A helical minibinder against the LytTR domain of NatR

The target was the HTH LytTR-type domain of NatR, a transcriptional regulatory protein from Bacillus subtilis. Its site lay where strands met helices, on a surface rich in phenylalanine and bordered by polar and charged side chains.

Target sequence: ILIKQKSEMHVLQKKDIIFAERTGRSTTIVTTAEEVQTYQTLNDIKGDLPEKDFLRSHRSFIINIHYIKHFSAYTKHSFTVSFEGTSKKAMITKQQLDYFQNYYF

The starting binder had 88 residues: MSELEEYLEELKRVANADSTADEIAEAALGGAMLLVRKGKKEKSEKARELYREIFDIIMKLVDGNANDEEARKLLREIIDKLEEIKRQ

Computed backbone of the complex, before any changes:
Amino acid sequence: ILIKQKSEMHVLQKKDIIFAERTGRSTTIVTTAEEVQTYQTLNDIKGDLPEKDFLRSHRSFIINIHYIKHFSAYTKHSFTVSFEGTSKKAMITKQQLDYFQNYYF
Amino acid sequence: MSELEEYLEELKRVANADSTADEIAEAALGGAMLLVRKGKKEKSEKARELYREIFDIIMKLVDGNANDEEARKLLREIIDKLEEIKRQ
């Protein structure tokens, strides 16, 4: 996948992507080796990722299901997601967690 | 000790304590991804259905509608199904 960074392009291997987070006008892509920031939206990035491997878990997150370690309660309607390969966490809504059961069993 | 046996033993510990519905839900949720991974690799349809049933019970627990007594019954159902999987 090609990630645009102003005047440069950054090549990331899809299998190495753990999750992406949108914070303000920036998206951070966390991989096994590095973090890459871009102005591309999560919708832009999701369009380039295999649907079988990546879930839009939350309005601010895309997660790679193959790296998920644990879900933990956070609020009534959301859970934190921990991963293999990073200490950073993402979020999943209760609705997406219900969907995850039906889609990945 | 396998990951599945570790999960089962943790659930038994929680079941033997005076655990609240919230504590039970959190403990059960801790193994959700383990169940997904084991269920996907399982070739026995009977065993796969047991994994799905356990995940359904976890979702009932995390819905937050069960009182402490109801949560304990649901936890015992999970434990019974995990023990059935072990006998496979």
């Amino acid at each position: 996948i090609l990630i645009k960074q102003k005047s440069e392009m950054h090549v990331l291997q899809k299998k190495d992507i753990i999750f992406a987070e949108r914070t303000g006008r920036s998206t951070t892509i966390v991989t096994t080796a590095e973090e890459v920031q871009t102005y591309q939206t999560l919708n832009d990035i999701k369009g380039d990722l295999p649907e079988k491997d990546f879930l839009r878990s939350h309005r601010s997150f895309i997660i790679n299901i193959h790296y998920i370690k644990h879900f933990s309660a956070y609020t009534k309607h959301s859970f934190t997601v921990s991963f293999e390969g990073t200490s950073k966490k993402a979020m999943i809504t209760k609705q997406q967690l219900d969907y995850f059961q039906n889609y990945y069993f | 000790m396998s990951e599945l046996e570790e999960y089962l033993e943790e659930l038994k510990r929680v079941a033997n304590a005076d655990s609240t519905a919230d504590e039970i839900a959190e403990a059960a949720l801790g193994g959700a991804m383990l169940l997904v991974r084991k269920g996907k690799k399982e070739k026995s349809e009977k065993a796969r259905e047991l994994y799905r049933e356990i995940f359904d019970i976890i979702m009932k627990l995390v819905d937050g509608n069960a009182n402490d007594e109801e949560a304990r019954k649901l936890l015992r159902e999970i434990i019974d199904k995990l023990e059935e999987i072990k006998r496979q």

All structures and outcomes here were computed, and none was measured in an experiment. Each variant was made from the incumbent, the best design up to that point, and compared with it. Mutated positions are always the binder's, and the residues they touch are the target's.

At the start, binder helix 2 laid L29, M33 and V36 across target F71, F79, F100 and F105. From helix 3, binder F55 met target Q101 and F105, binder M59 touched L97, and binder D63 formed a salt bridge with K94.

The first variant changed V to Y at position 36, G to Y at position 39 and D to N at position 56. The valine had touched F100 and F105, the glycine had no steady partner, and the aspartate had hydrogen-bonded to Q101. Computed binding went up sharply, and this became the incumbent. Binder Y36 reached Y104 as well, Y39 lay against F105 and hydrogen-bonded to its backbone, and N56 kept the bond to Q101. The rings probably covered this aromatic patch more fully, although no mutation was tested alone.

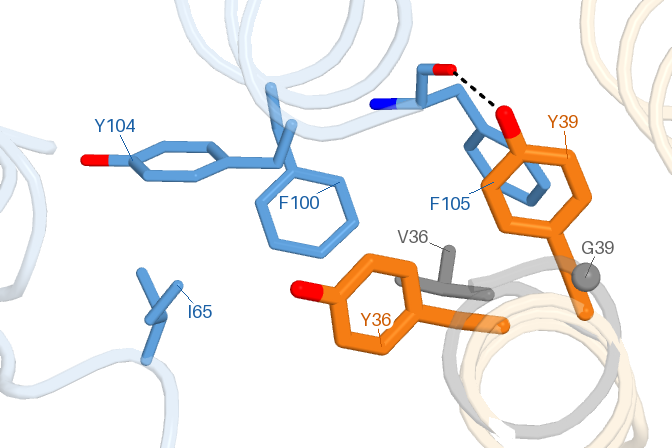
V to Y at position 36 and G to Y at position 39, with old side chains gray, new ones orange, and target I65, F100, Y104 and F105 blue. Only one of the repeated predictions is pictured each time, with dashes for its possible hydrogen bonds; the discussion ignores those that don't recur across predictions.

Next came L to S at position 29, R to W at position 52, N to S at position 56 and M to L at position 59. The leucine had rested on F71, S72 and F79, the arginine on F105 and the methionine on K94, L97 and D98, while the asparagine bonded to Q101. The set was predicted to be very damaging. The binder shifted, and its S29 touched only H70. Losing hydrophobic cover over the strands plausibly outweighed the tryptophan's new contact with Q101.

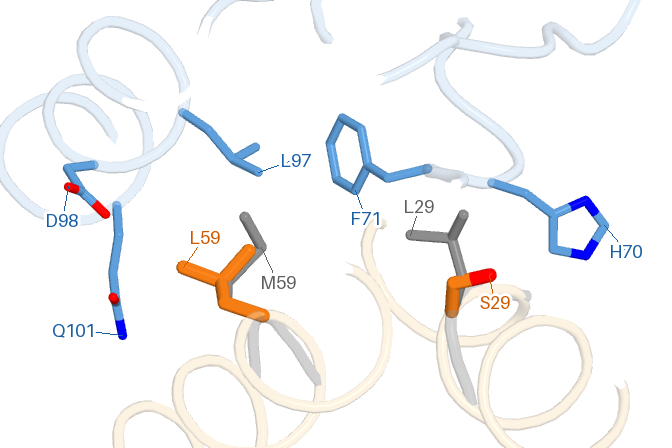
L to S at position 29 and M to L at position 59 near target H70, F71 and L97, with the old binder overlaid on the new pose.

Another variant paired L to M at position 29 with F to I at position 55, whose ring had touched F100, Q101 and F105. It was predicted to destabilize the complex greatly, and no reliable placement emerged. Both replacements were hydrophobic, which suggested that shape mattered too.

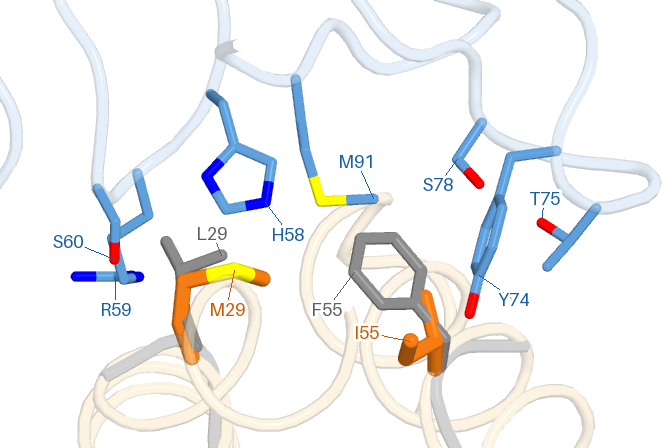
L to M at position 29 and F to I at position 55, with the old binder overlaid on the new pose and target H58, R59, Y74 and M91 drawn.

E to D at position 26 altered a helix 2 residue bonded to the backbone of A73, while Y to V at position 36 and Y to A at position 39 replaced the rings beside F105. Computed binding fell steeply. The shorter aspartate scarcely reached A73. Valine and alanine kept the same neighbors but presumably buried less surface, and the bond to the F105 backbone disappeared.

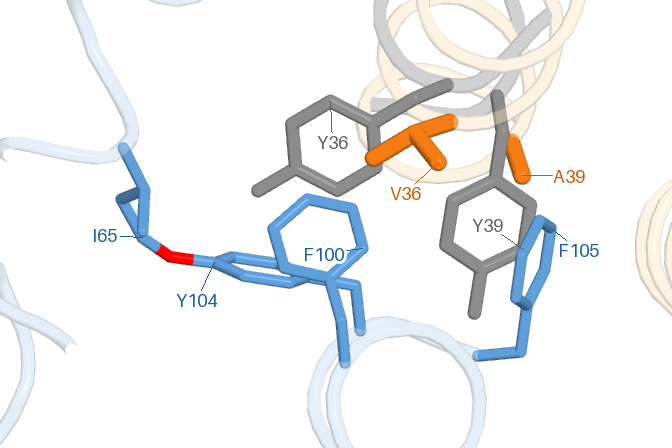
Y to V at position 36 and Y to A at position 39 beside target F100, Y104 and F105.

The following variant changed L to Y at position 35, Y to L at position 36, F to V at position 55 and M to Q at position 59. The leucine had only grazed F105, both rings had met F100 and F105, and the methionine had lain along L97. The prediction was heavily unfavorable. With no dependable pose, lost hydrophobic packing could only be suspected.

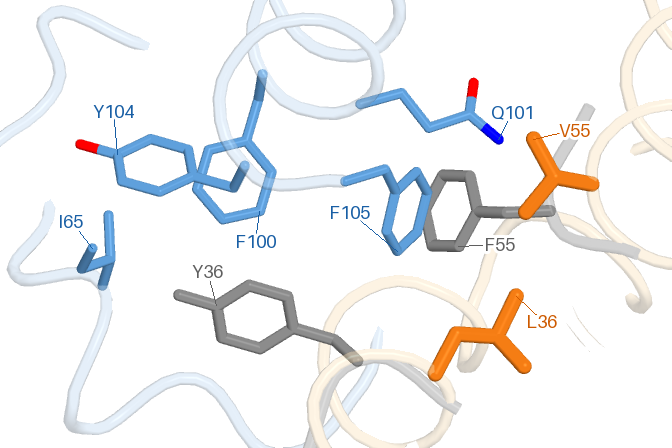
Y to L at position 36 and F to V at position 55 with target F100, Q101 and F105.

A to Y at position 32 was then combined with V to L at position 62. The alanine, on helix 2, had hardly reached F71, and the valine, on helix 3, had touched F79 and K94. The pair was predicted to stabilize the complex and was carried forward. Binder Y32 nestled among F71, L97, F100 and F105 and hydrogen-bonded to Q101, while binder Y36 and K40 gained bonds to the Y104 backbone and binder Y39 lost its own to F105. Since the leucine kept the valine's partners, the likelier explanation was that tyrosine filled a hydrophobic hollow while satisfying its hydroxyl.

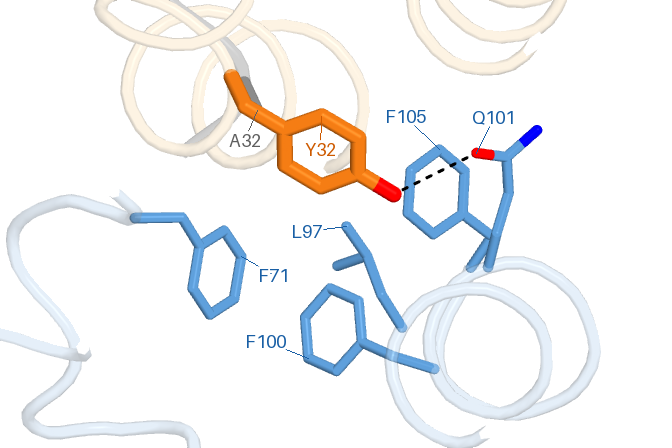
A to Y at position 32 among target F71, L97, F100, Q101 and F105.

The new incumbent received L to I at position 29, Y to E at position 32 and Y to I at position 39, replacing residues on F79, in the hollow and on F105, respectively. Computed binding dropped far, and the binder could not be placed with confidence. Burying a carboxylate among phenylalanines would be costly and may have contributed.

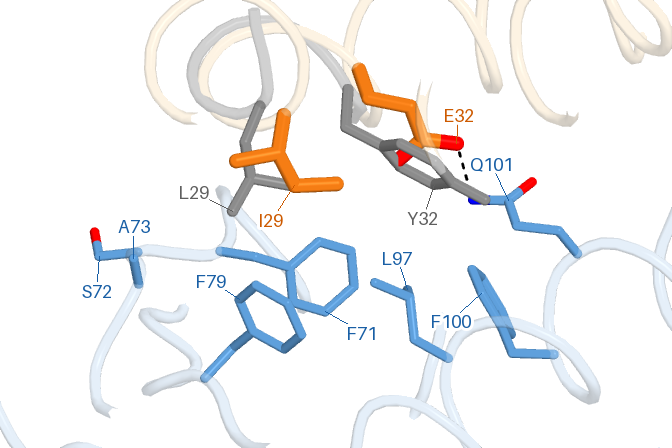
Y to E at position 32 and L to I at position 29 with target F71, F79, L97 and F100.

Along helix 2 came M to V at position 33, Y to M at position 36 and R to V at position 37. The methionine had spanned I68, K69, F71 and F100, while the tyrosine and arginine had bonded to the backbones of Y104 and I68. These mutations were predicted to be strongly destabilizing. Both bonds vanished and binder V33 no longer reached I68 or F100, suggesting a need for length and hydrogen-bond donors here.

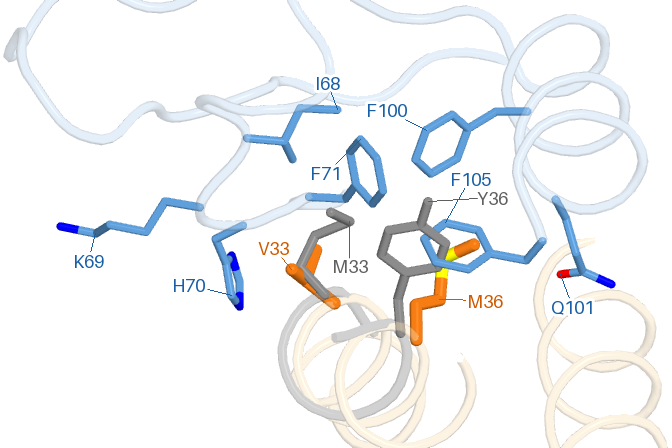
M to V at position 33 and Y to M at position 36 near target I68, F71, F100 and F105.

L to Q at position 29 and L to E at position 62 replaced the leucines that shared F79. A large fall in computed binding followed. No trustworthy pose was found, but polar groups probably suited that ring poorly.

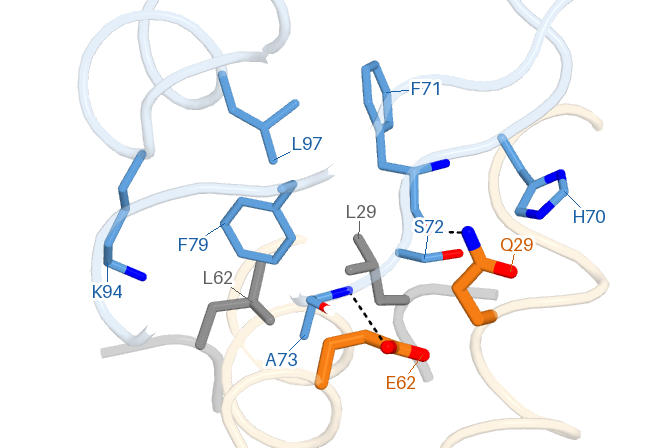
L to Q at position 29 and L to E at position 62 with target F71, F79 and K94.

One variant changed L to F at position 4 in helix 1, E to K at position 49 in helix 3, and, in loops, E to T at position 42 and A to S at position 66. None of the old residues had steadily touched the target. The set was predicted to be slightly advantageous and became the incumbent. The new residues made no steady contact either, leaving the small gain unexplained.

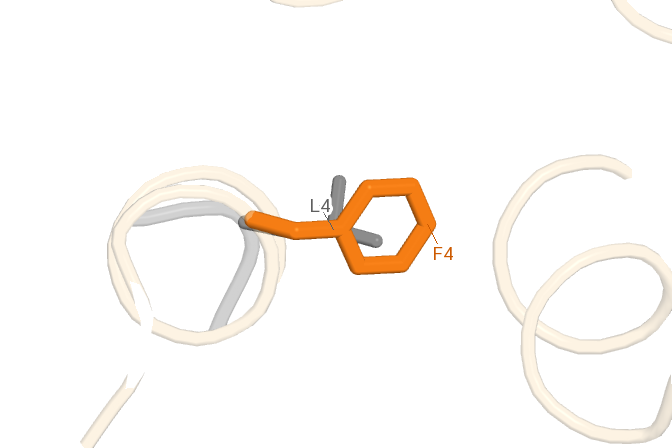
L to F at position 4, with no target residue near enough to draw.

Then came E to S at position 26, M to L at position 59 and D to E at position 80. The glutamate had bonded to A73, the methionine had touched K94, L97 and D98, and the aspartate, on helix 4, had no partner. Computed binding was essentially unchanged, and the incumbent stayed. Serine gave up the bond, while leucine met L97 and Q101. The A73 bond thus seemed dispensable, and leucine an adequate substitute at position 59.

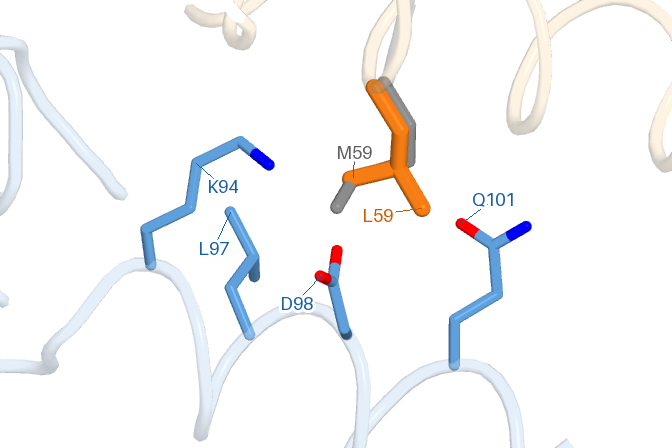
M to L at position 59 beside target K94, L97, D98 and Q101.

M to A at position 33, Y to V at position 36 and N to D at position 56 altered two residues resting on F100 and one bonded to Q101. The complex was predicted to be much less stable. Alanine retained only F71 and valine lost Y104, whereas aspartate kept its bond, so diminished packing seemed the likelier cause.

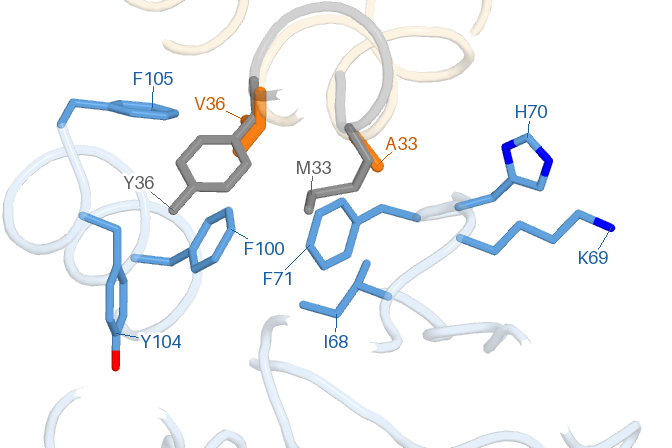
M to A at position 33 and Y to V at position 36 near target I68, F71, F100 and Y104.

The tyrosines surrounding F105 were mutated together: Y to G at position 32, Y to V at position 36 and Y to A at position 39. Computed binding plunged. Glycine vacated the hollow, and the other two touched only F105. Besides removing aromatic surface, glycine may have loosened the helix.

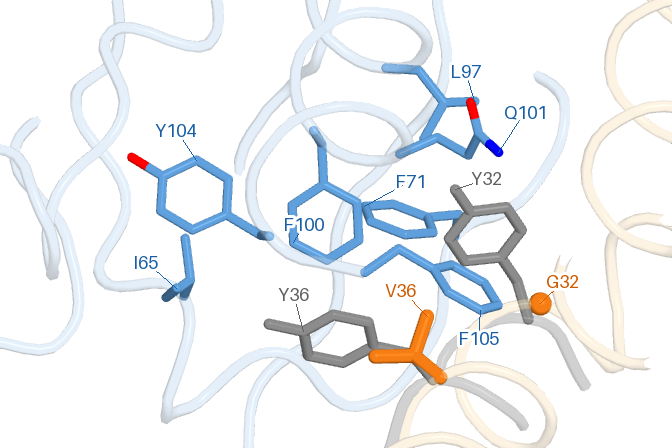
Y to V at position 36 and Y to G at position 32 with target F71, F100, Y104 and F105.

Y to S at position 39 and F to W at position 55 changed neighbors of F105, and N to H at position 56 changed a partner of Q101. This was predicted to be severely damaging. Tryptophan pressed on Q101 as well as F105, and neither histidine nor binder Y32 bonded to Q101. The larger rings may have crowded that glutamine.

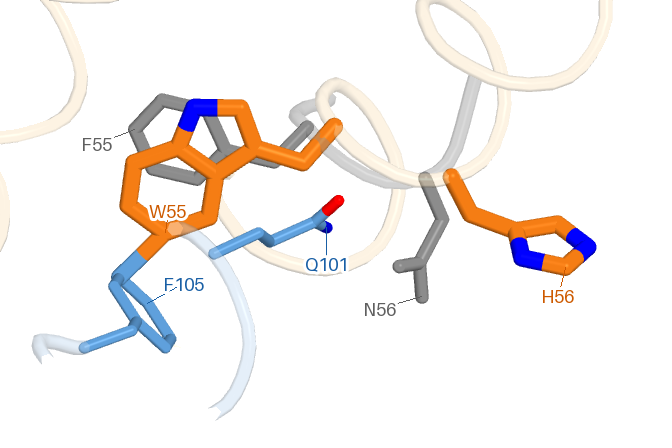
F to W at position 55 and N to H at position 56 beside target Q101 and F105.

F to W at position 55, next to F105, was also tried with E to Y at position 26 and R to D at position 37. The glutamate had bonded to the backbone of A73, and the arginine to those of I65 and I68. Computed binding went down substantially. The new rings found contacts, but aspartate had none, and binder Y32 again lost its bond to Q101. A carboxylate cannot donate hydrogen bonds to backbone carbonyls as arginine does, which probably added to the loss.

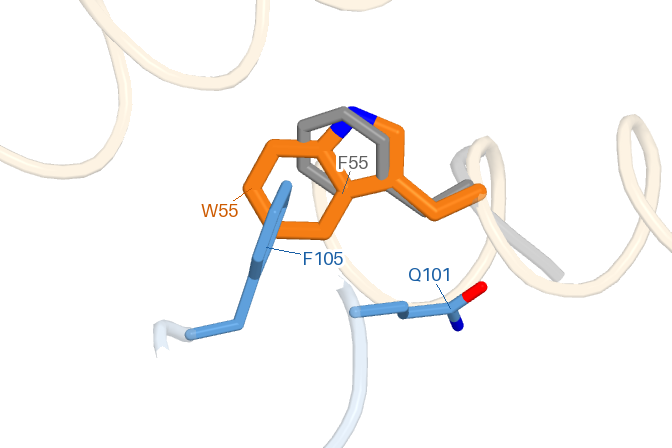
F to W at position 55 with target Q101 and F105.

A further variant carried G to S at position 30, Y to F at position 36, K to V at position 40 and M to K at position 59. The glycine had brushed H70, the tyrosine and lysine had bonded to the Y104 backbone, and the methionine had covered K94, L97 and D98. Strong destabilization was predicted. Phenylalanine preserved the ring contacts, but the bonds to Y104 were gone, and binder K59 merely skimmed D98. Either loss could have been responsible.

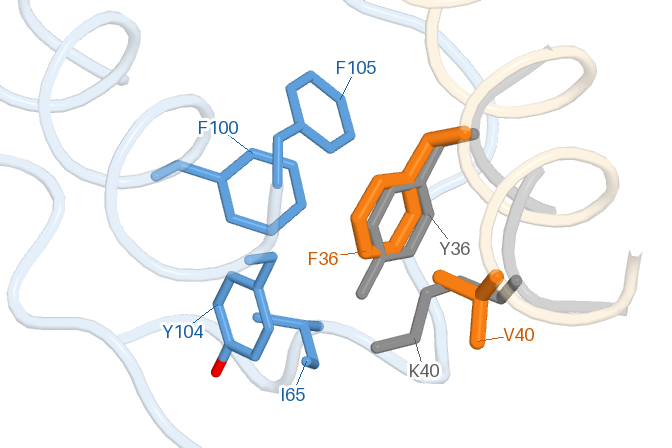
Y to F at position 36 and K to V at position 40 near target F100, Y104 and F105.

E to Q at position 26 and Y to L at position 32 replaced the partner of A73 and the ring in the hollow. The pair was predicted to be highly damaging. Glutamine kept the backbone bond, but leucine lost L97, F100 and Q101. Hydrophobicity apparently could not stand in for tyrosine's reach and hydroxyl.

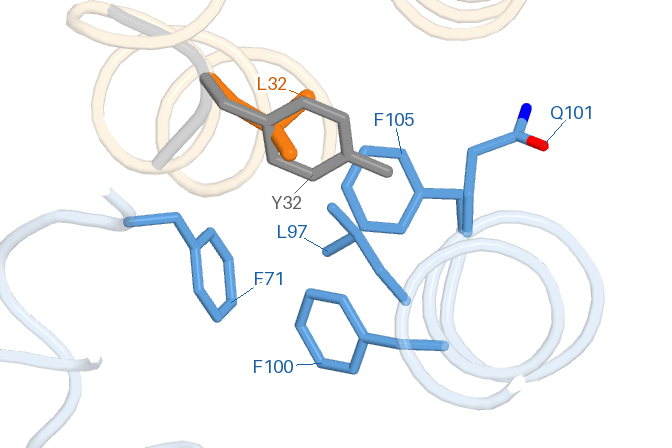
Y to L at position 32 among target F71, L97, F100, Q101 and F105.

Y to G at position 32 and Y to W at position 36, both on F100 and F105, accompanied L to K at position 50, which had no target contact. Computed binding decreased greatly. Tryptophan kept the tyrosine's contacts and added I65, and binder D22 gained a salt bridge to K76. These gains seemingly could not offset the empty hollow and the lost backbone bonds of binder R37.

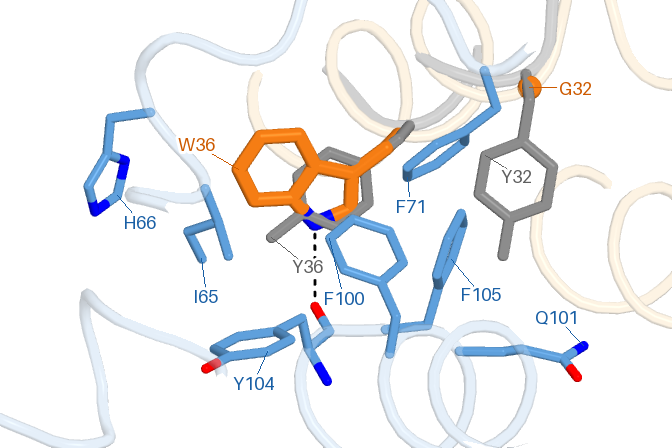
Y to W at position 36 and Y to G at position 32 with target I65, F71, F100 and Y104.

Y to Q at position 32, R to F at position 37 and K to W at position 40 replaced the hollow's occupant and the donors to the I65, I68 and Y104 backbones. The variant was predicted to destabilize the complex severely, and its pose was uncertain. Plausibly, aromatic and polar groups had each been put where the other fitted better.

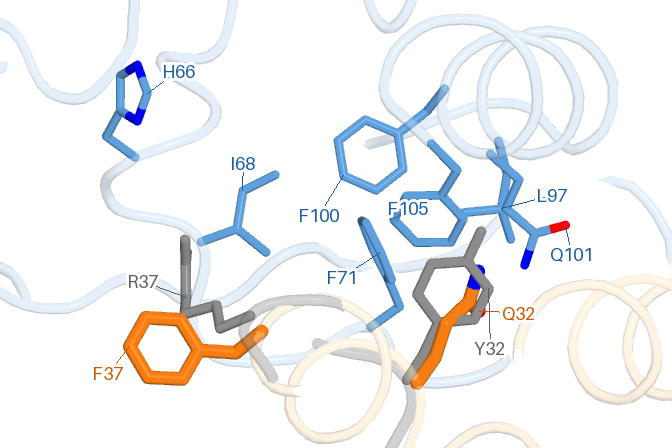
Y to Q at position 32 and R to F at position 37 with target I68, F71, F100 and Q101.

The best design overall carried Y36, Y39 and N56, then Y32 and L62, and lastly F4, T42, K49 and S66. Its predicted binding far exceeded that of the start, and its interface was modelled with confidence.

Final sequence: MSEFEEYLEELKRVANADSTADEIAEAALGGYMLLYRKYKKTKSEKARKLYREIFNIIMKLLDGNSNDEEARKLLREIIDKLEEIKRQ

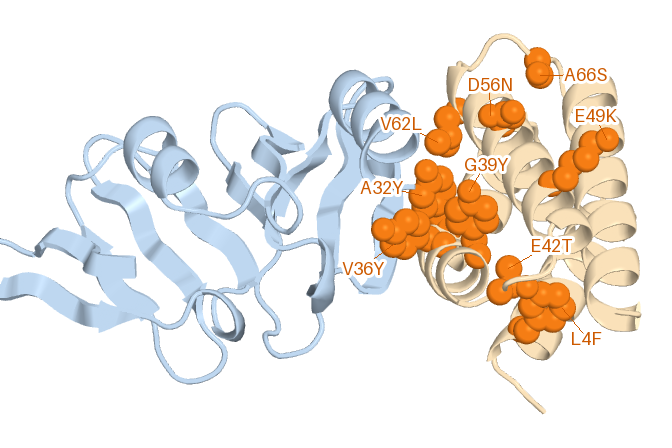
The final complex, with the target pale blue, the binder pale orange and side chains that differ from the start as orange spheres.

Because mutations always came in groups, the preferences of single positions remain inferences. The predictions favored a binder whose helix 2 placed tyrosine at position 32 between target F71, L97, F100 and F105, with further tyrosines at positions 36 and 39 over target Y104 and F105. Around these they favored leucine at 29, methionine at 33, phenylalanine at 55 and nonpolar chains at 59 and 62. At the rim they favored arginine at 37 and lysine at 40 as donors to the target backbone, and a compact polar partner for target Q101 at 56, while position 26 was more forgiving. They argued against shrinking the central side chains, putting polar or charged groups on the phenylalanines, enlarging the ring at 55, or giving up the backbone bonds made from positions 36, 37 and 40.